The target is an integrase SAM-like N-terminal domain-containing protein from Bifidobacterium breve: MANVTRYKTSKGEVRYRVRYRKPDGTQTDTGGVRRKIDAENWAAKRVTVAKAEGTYIDPTAGKITVGELAPAWLAKKKLSAKPSHYRNLEGAWEKWVKPEWGNTPVSAVTREAAQRWVTGISQGKTAKDEQGNEIVLAKPRSASVVLRAHGVLAGIIG

The starting design is a 63-residue minibinder: MKNVDFSNPKDVRRFFEEVAKKSGDPDAAPDAIEAAADGDFTPEQTEIIGKVWVDFMSSVYDQ

The two are predicted to dock like this:
């Protein structure tokens, strides 16, 4: 079954998107459909044609996550890196990358989201108590920490 | 040796390119940044370094 999802445009109008996976494994979509029934009819027609041609691919198949790729990448680095460098990579994976990205499909990791994540690590986080005193929830991190964390993410998905 | 201005994004990008070229491994950059610090970087410098790094690594792994 092809995926029909609902979204709103910048003008607040409801639109529907049909997503399906091509035979080469890439996901594509046709969006901007105004009525749900039209999107559903298009999806049904597409599935019927794909089945007749033997090209139908279940749109939910094959979404590998960062966490599923990480063990192979770390194993490769363990063989090639000096022990202290490997420990730094593994540490960054466990502390920074896995909690944020471990369950995220590789296809969903965008440059913009990665940039926001990196900026957040760098800046840290504060809050104020009831008296207006600043409380540090997460301290700002050094450039090397930031670079190492992102480098692990980028290497896994590269 | 490099006279790198870590407040200038173009200098930071060139630093990363030189590190990757010299070592053959972009993973050398975090250690190179740590070694290049003459004290802690300012928060502004760290943010610039991080932004340039994300763009640089995207270009390294661009498909």
């Amino acid at each position: 079954m092809a995926n029909v999802t609902r979204y709103k445009t910048s003008k607040g109008e409801v639109r529907y998107r049909v997503r399906y996976r091509k035979p080469d494994g890439t996901q594509t979509d046709t969006g901007g459909v105004r009525r749900k029934i039209d999107a559903e009819n298009w999806a049904a027609k597409r599935v019927t044609v794909a089945k007749a041609e033997g090209t139908y691919i279940d749109p939910t198949a094959g979404k590998i996550t960062v966490g599923e790729l990480a063990p192979a990448w770390l194993a490769k680095k363990k063989l090639s890196a000096k022990p202290s460098h490997y420990r730094n990579l593994e540490g960054a994976w466990e502390k920074w990358v896995k909690p944020e990205w471990g369950n995220t499909p590789v296809s969903a990791v965008t440059r913009e989201a990665a940039q926001r994540w990196v900026t957040g690590i760098s800046q840290g986080k504060t809050a104020k108590d009831e008296q207006g005193n600043e409380i540090v929830l997460a301290k700002p991190r050094s450039a090397s920490v930031v670079l190492r964390a992102h480098g692990v993410l980028a290497g896994i998905i590269g | 040796m490099k006279n790198v201005d870590f407040s200038n994004p173009k200098d930071v990008r060139r630093f990363f390119e030189e590190v990757a070229k010299k070592s053959g491994d972009p993973d050398a950059a975090p250690d190179a940044i740590e070694a290049a610090a003459d004290g802690d970087f300012t928060p502004e410098q760290t943010e610039i370094i991080g932004k340039v790094w994300v763009d640089f690594m995207s270009s390294v792994y661009d498909q």

The site is mostly helical. The binder's second and third helices gather around target Ala143, Leu147 and His150, with salt bridges to target Lys77 and Arg148. Every residue named below with a number above 63 is the target's; the rest are the binder's.

All structures and binding effects here come from computation, with nothing measured. Each variant is compared with the parent sequence, the best design up to that point.

## Position 47

What does Glu47Leu do in helix 3, where the glutamate only grazes target Thr119, Ser122 and Gln123? It is predicted to stabilize the complex and enters the parent sequence. Leucine rests against Thr119 and Gln123, probably covering them better than a charged side chain can.

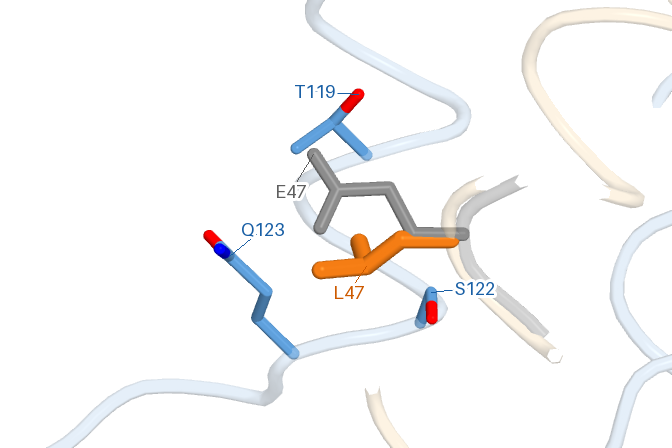
Glu47Leu beside Thr119, Ser122 and Gln123, with the old side chain gray, the new one orange and target residues blue. Throughout, dashed lines are the polar contacts of just the one model drawn; the discussion ignores those that don't recur across predictions.

## Position 27

In helix 2, how does Asp27Phe fare, replacing the salt-bridge partner of target Lys77? Predicted affinity is about the same, and the edit is set aside. The ring meets Trp73, Leu89 and Gly151, so new packing may simply offset the lost charge pair.

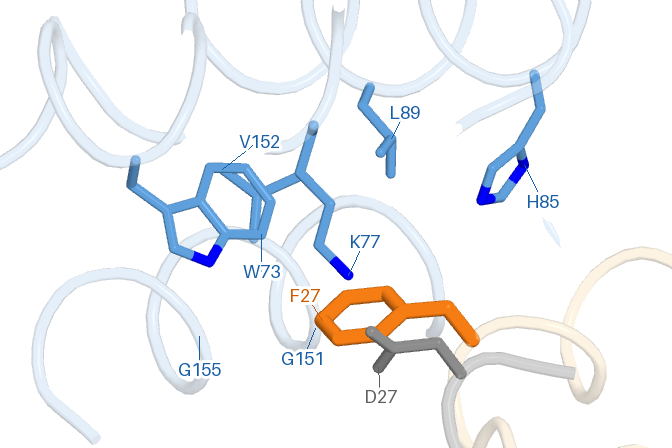
Asp27Phe among target Trp73, Lys77, Leu89 and Gly151.

## Positions 47 and 51

Leu47 touches target Thr119 and Gln123, and Lys51 lies against Gln115. What follows from Leu47Glu/Lys51Asp? Predicted affinity is far lower, and no reliable binding pose emerges. The added negative charge may suit this face poorly, though the effects of the two edits cannot be separated.

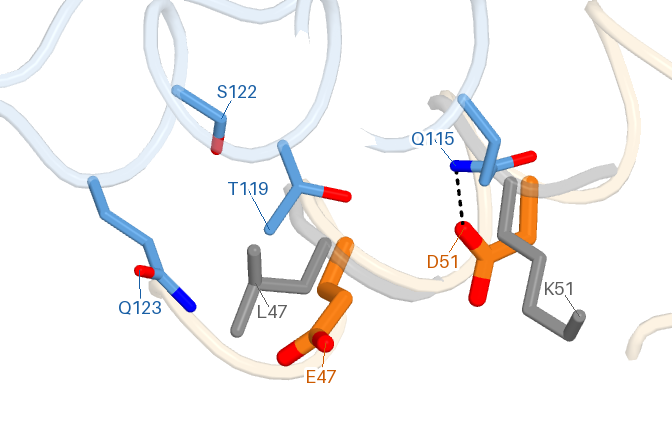
Leu47Glu/Lys51Asp near target Gln115, Thr119 and Gln123.

## Position 29

Does Ala29Gly matter, at a helix 2 residue that just brushes target Leu147? The predicted effect is positive, and the edit is kept. Glycine is equally peripheral, so its own contacts offer no explanation. Nearby, Glu34 trades a hydrogen bond to Ser144 for a salt bridge with Arg148.

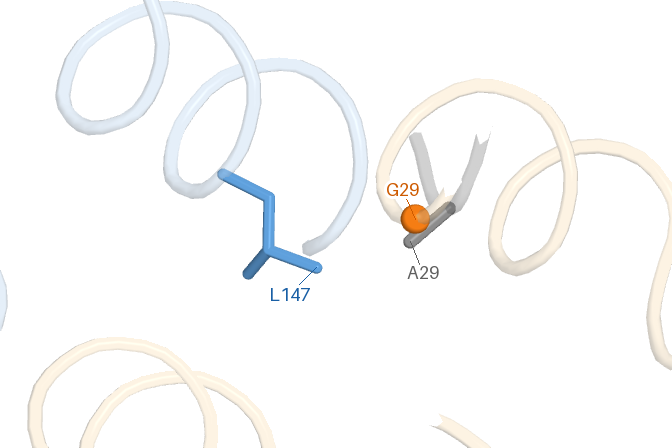
Ala29Gly near target Leu147.

## Position 46

Thr46, in helix 3, sits against target Ala143. What happens with Thr46Ala? It is predicted to destabilize the complex greatly, leaving the binder without a dependable placement. Threonine's branch or hydroxyl may help seat this end of the helix.

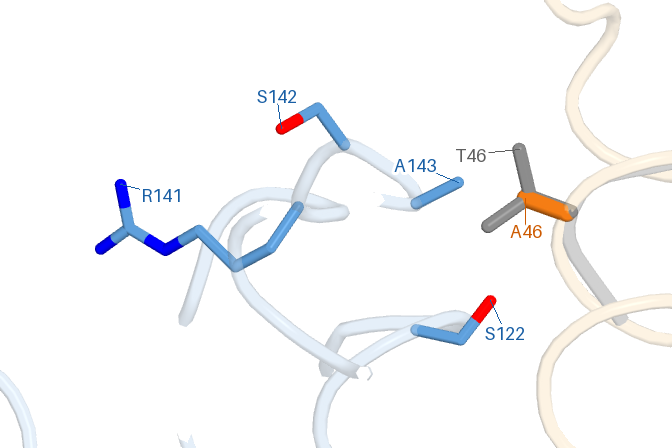
Thr46Ala laid onto the earlier design's pose, near target Arg141, Ser142 and Ala143.

## Position 61

At the far end of helix 3, Tyr61 covers target Ala154, Gly155 and Gly158. How does Tyr61Phe compare? It is inferior by the score. The ring keeps Ala154 and Gly158 but leaves Gly155, suggesting that the hydroxyl adds useful reach or polarity.

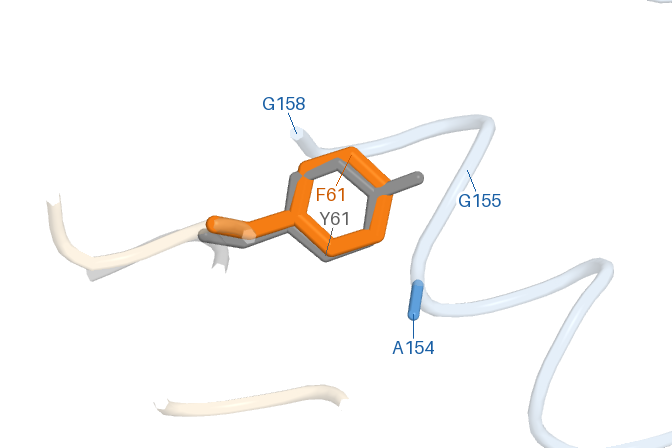
Tyr61Phe against target Ala154, Gly155 and Gly158.

## Positions 27 and 29

With Asp27 paired to target Lys77 and Gly29 skimming Leu147, what does Asp27Phe/Gly29Ile bring? It is expected to enhance affinity, and both edits join the parent sequence. Phe27 contacts Trp73 and Gly151, while Ile29 hardly meets the target. Farther away, Val60 takes over Ala154 and Gly158 from Tyr61 and also reaches Ile157. Asp27Phe alone made little difference earlier, so the gain may come from Ile29 or from the combination.

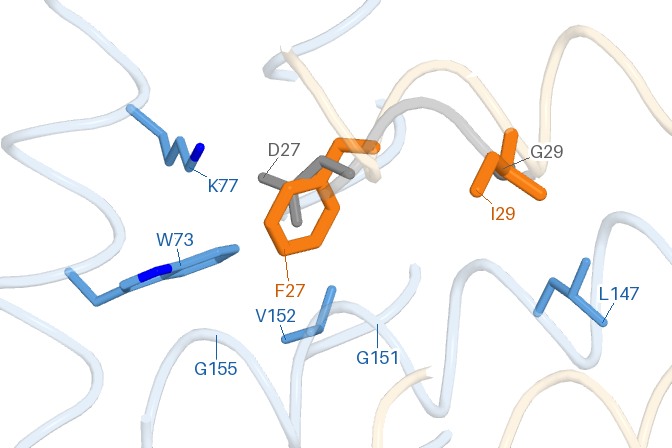
Asp27Phe/Gly29Ile near target Trp73, Lys77, Leu147 and Gly151.

## Positions 53 and 60

Trp53, midway along helix 3, packs against and hydrogen-bonds to both target His150 and Leu147, the latter through its backbone. Val60 touches Ala154, Ile157 and Gly158. What is the effect of Trp53Phe/Val60Ile? Predicted affinity is lower. Phe53 still packs but cannot form the hydrogen bonds, and Ile60 finds no lasting contact. Either loss could be responsible.

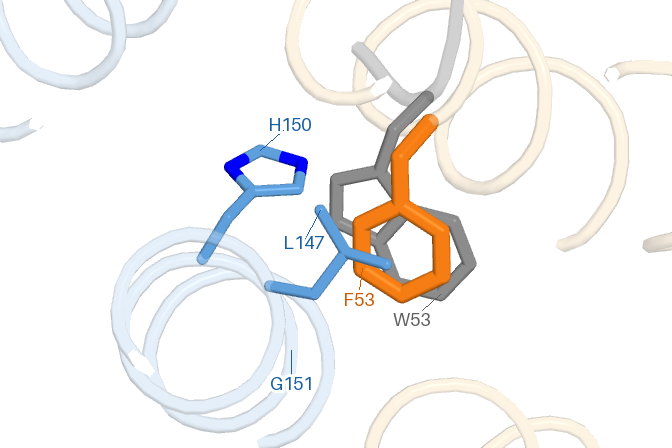
Trp53Phe beside target Leu147, His150 and Gly151.

## Positions 29 and 31

What about Ile29Gln/Asp31Glu, where Ile29 grazes target Leu147 and Asp31 pairs with Arg148? The predicted effect is strongly negative. Gln29 stays peripheral and Glu31 keeps the salt bridge, but Glu34 loses its own to Arg148. That loss may contribute, though neither edit can be singled out.

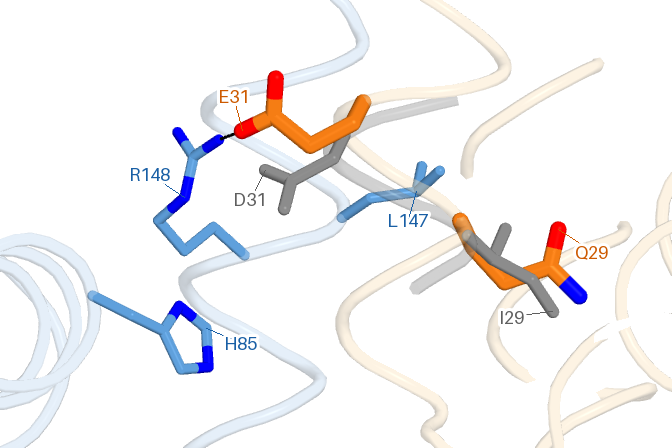
Ile29Gln/Asp31Glu near target His85, Leu147 and Arg148.

## Position 53

How does Trp53Tyr change the ring that packs and hydrogen-bonds at target Leu147 and His150? The variant is far inferior by the score. Tyrosine touches both residues but, like phenylalanine, bonds to neither. The site seems to need tryptophan's broad ring and the placement of its NH group.

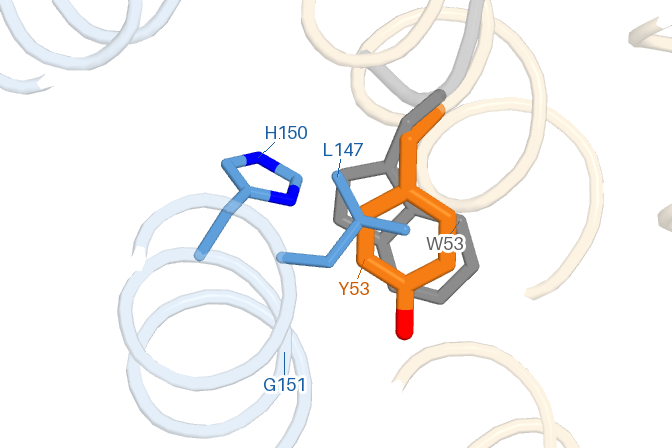
Trp53Tyr beside target Leu147, His150 and Gly151.

## Position 33

Ile33, in helix 2, spans target Ala143, Ser144 and Leu147. Where does Ile33Val leave the design? It is expected to reduce affinity. Valine reaches only Leu147, and binder Phe16 loses touch with that residue, so the shorter side chain probably loosens this nonpolar cluster.

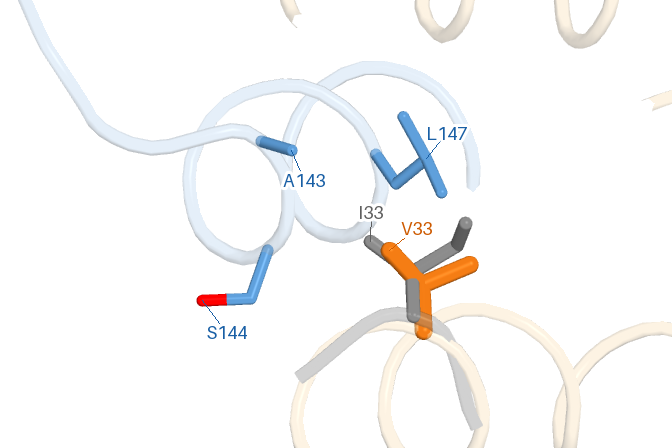
Ile33Val near target Ala143, Ser144 and Leu147.

## Position 49

From helix 3, Ile49 also meets target Ala143 and Leu147. What comes of Ile49Arg? Predicted affinity is much lower. Arginine retains both contacts, but Phe16 and Ile33 come away from Leu147, and the salt bridge from Glu34 to Arg148 disappears. A long, charged side chain likely disrupts the cluster.

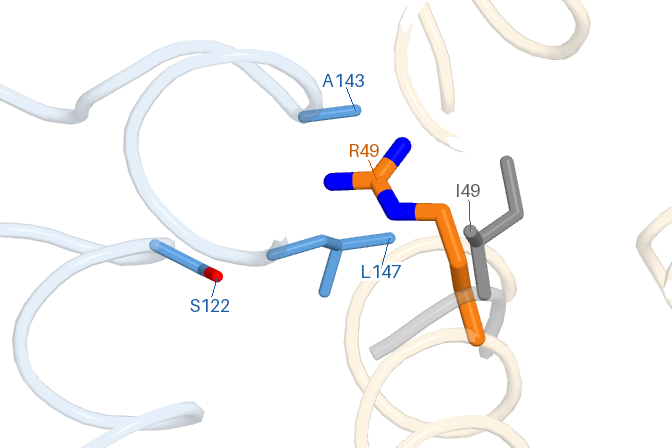
Ile49Arg near target Ser122, Ala143 and Leu147.

## Position 57

Met57 lies against target His150. Does Met57Leu make a difference? It is predicted to destabilize the complex. Leucine still touches His150, but Val60 loses Ala154, Ile157 and Gly158. The branched side chain may shift the end of helix 3.

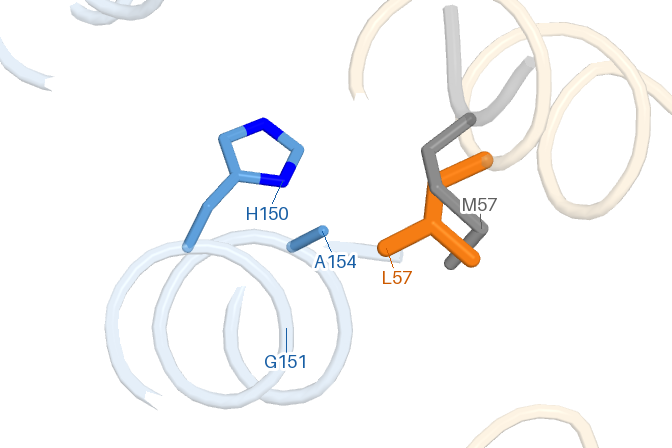
Met57Leu beside target His150, Gly151 and Ala154.

## Position 47 again

How does Leu47His compare, given leucine's contacts with target Thr119 and Gln123? The predicted effect is roughly neutral, and leucine stays. Histidine only skims Thr119, so close packing here appears not to be essential.

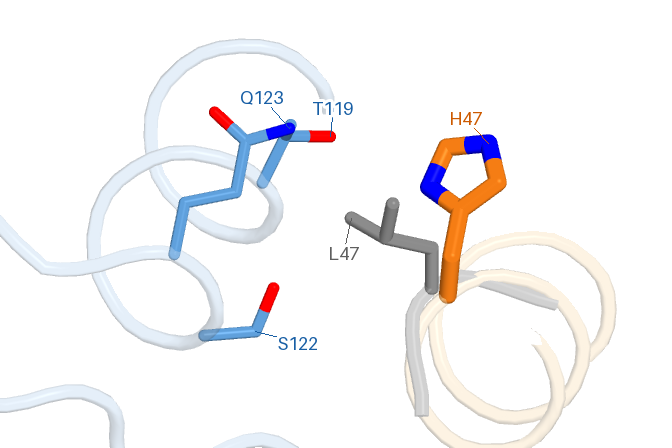
Leu47His near target Thr119, Ser122 and Gln123.

## Positions 33 and 51

Ile33 touches target Ala143, Ser144 and Leu147, and Lys51 touches Gln115. What does Ile33Met/Lys51Gln do? It is about level by the score and is not adopted. Methionine keeps Ala143 and Leu147, and glutamine keeps Gln115. Both seem long enough to stand in, at least together.

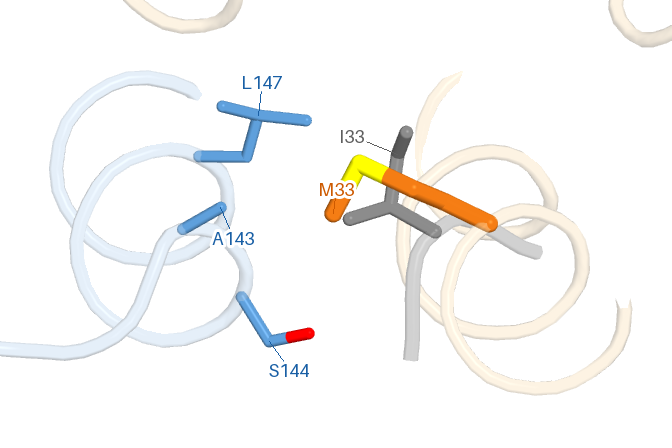
Ile33Met near target Ala143, Ser144 and Leu147, with the old binder laid onto the new pose.

## Position 54

Val54, in helix 3, sits among target Gln115, Val118 and His150. What results from Val54Leu? It is expected to reduce affinity sharply. Leucine loses Val118, and Lys51 parts from Gln115, suggesting that the space is too tight for the longer side chain.

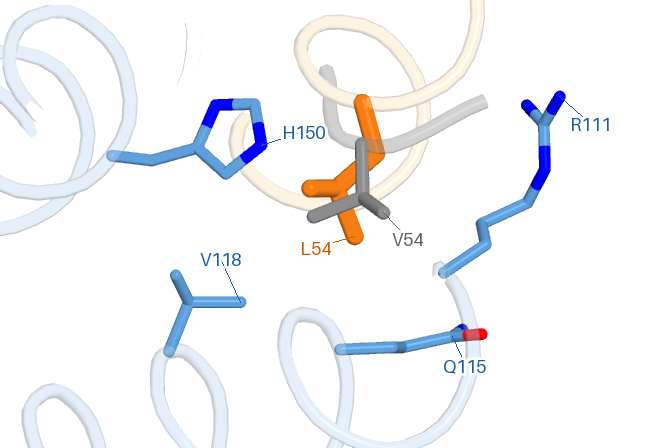
Val54Leu among target Arg111, Gln115, Val118 and His150.

## Leucine 47

What does Leu47Asn do to the residue resting on target Thr119 and Gln123? The predicted effect is negative. Asparagine makes only glancing contact with Thr119, and Val60 slips off the target. Histidine made just as little contact without penalty, so asparagine's smaller size or weaker helix preference may matter.

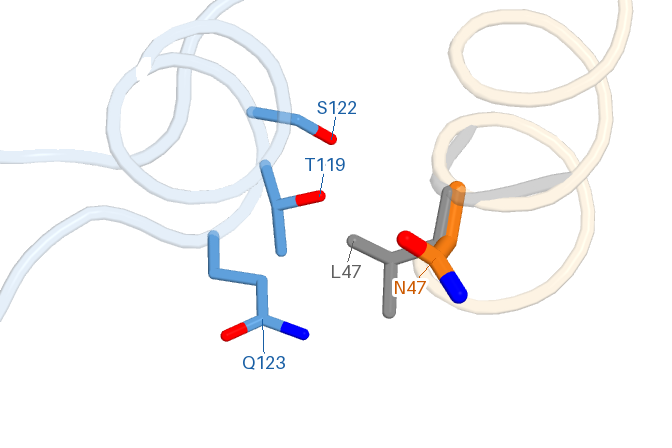
Leu47Asn near target Thr119, Ser122 and Gln123.

## Position 26

Pro26, in helix 2, has no persistent target contact. What is the effect of Pro26Ile? The variant is superior by the score and becomes the parent sequence. Isoleucine also stays clear of the target, but neighboring Phe27 gains His85, Leu89 and Arg148, while Val54 loses His150. Replacing the rigid proline may let the ring settle deeper.

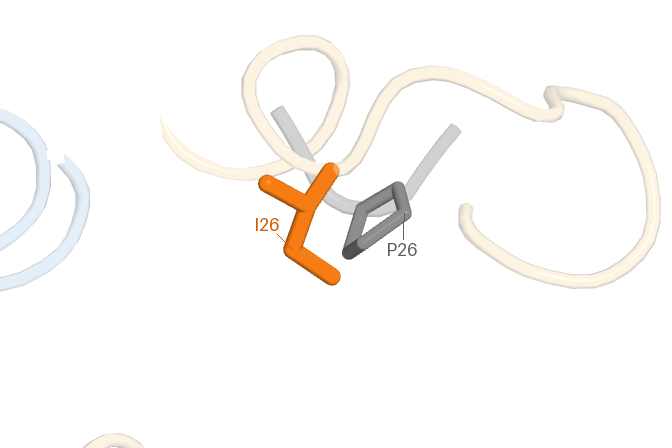
Pro26Ile, with no target residue close enough to be drawn.

## The resulting design

The best design carries Pro26Ile/Asp27Phe/Ala29Ile/Glu47Leu. Its predicted affinity is far higher than the starting design's, and its interface is modelled with confidence.

Its sequence is: MKNVDFSNPKDVRRFFEEVAKKSGDIFAIPDAIEAAADGDFTPEQTLIIGKVWVDFMSSVYDQ

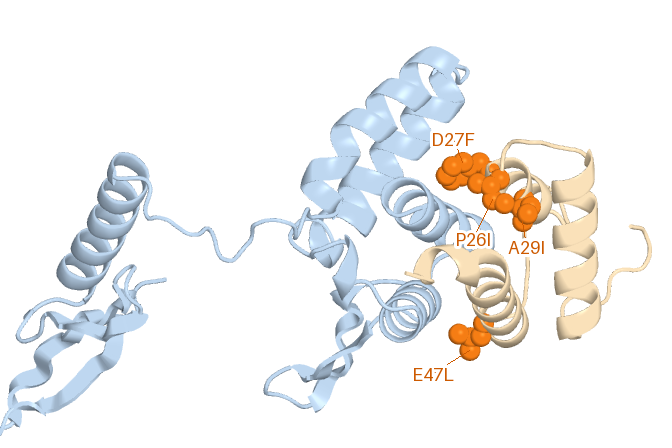
The whole final complex, with the target pale blue, the binder pale orange and side chains that differ from the start as orange spheres.

## What this target wants

The predictions favor a nonpolar cluster around target Ala143 and Leu147, with threonine at binder position 46, isoleucine at 49 and isoleucine or perhaps methionine at 33. Along helix 3 they favor Trp53 for packing and hydrogen bonding, compact Val54 against Val118, flexible Met57 at His150, and Tyr61. Position 47 suits leucine or histidine.

In helix 2, the favored arrangement pairs Asp31 and Glu34 with target Arg148 and places Phe27 against Trp73, His85 and Leu89. Isoleucines at 26 and 29 flank that ring and probably act indirectly.

The predictions argue against shrinking 33 or 46, enlarging 54, putting arginine at 49, replacing Trp53 with a smaller ring, or making 47 and 51 both acidic.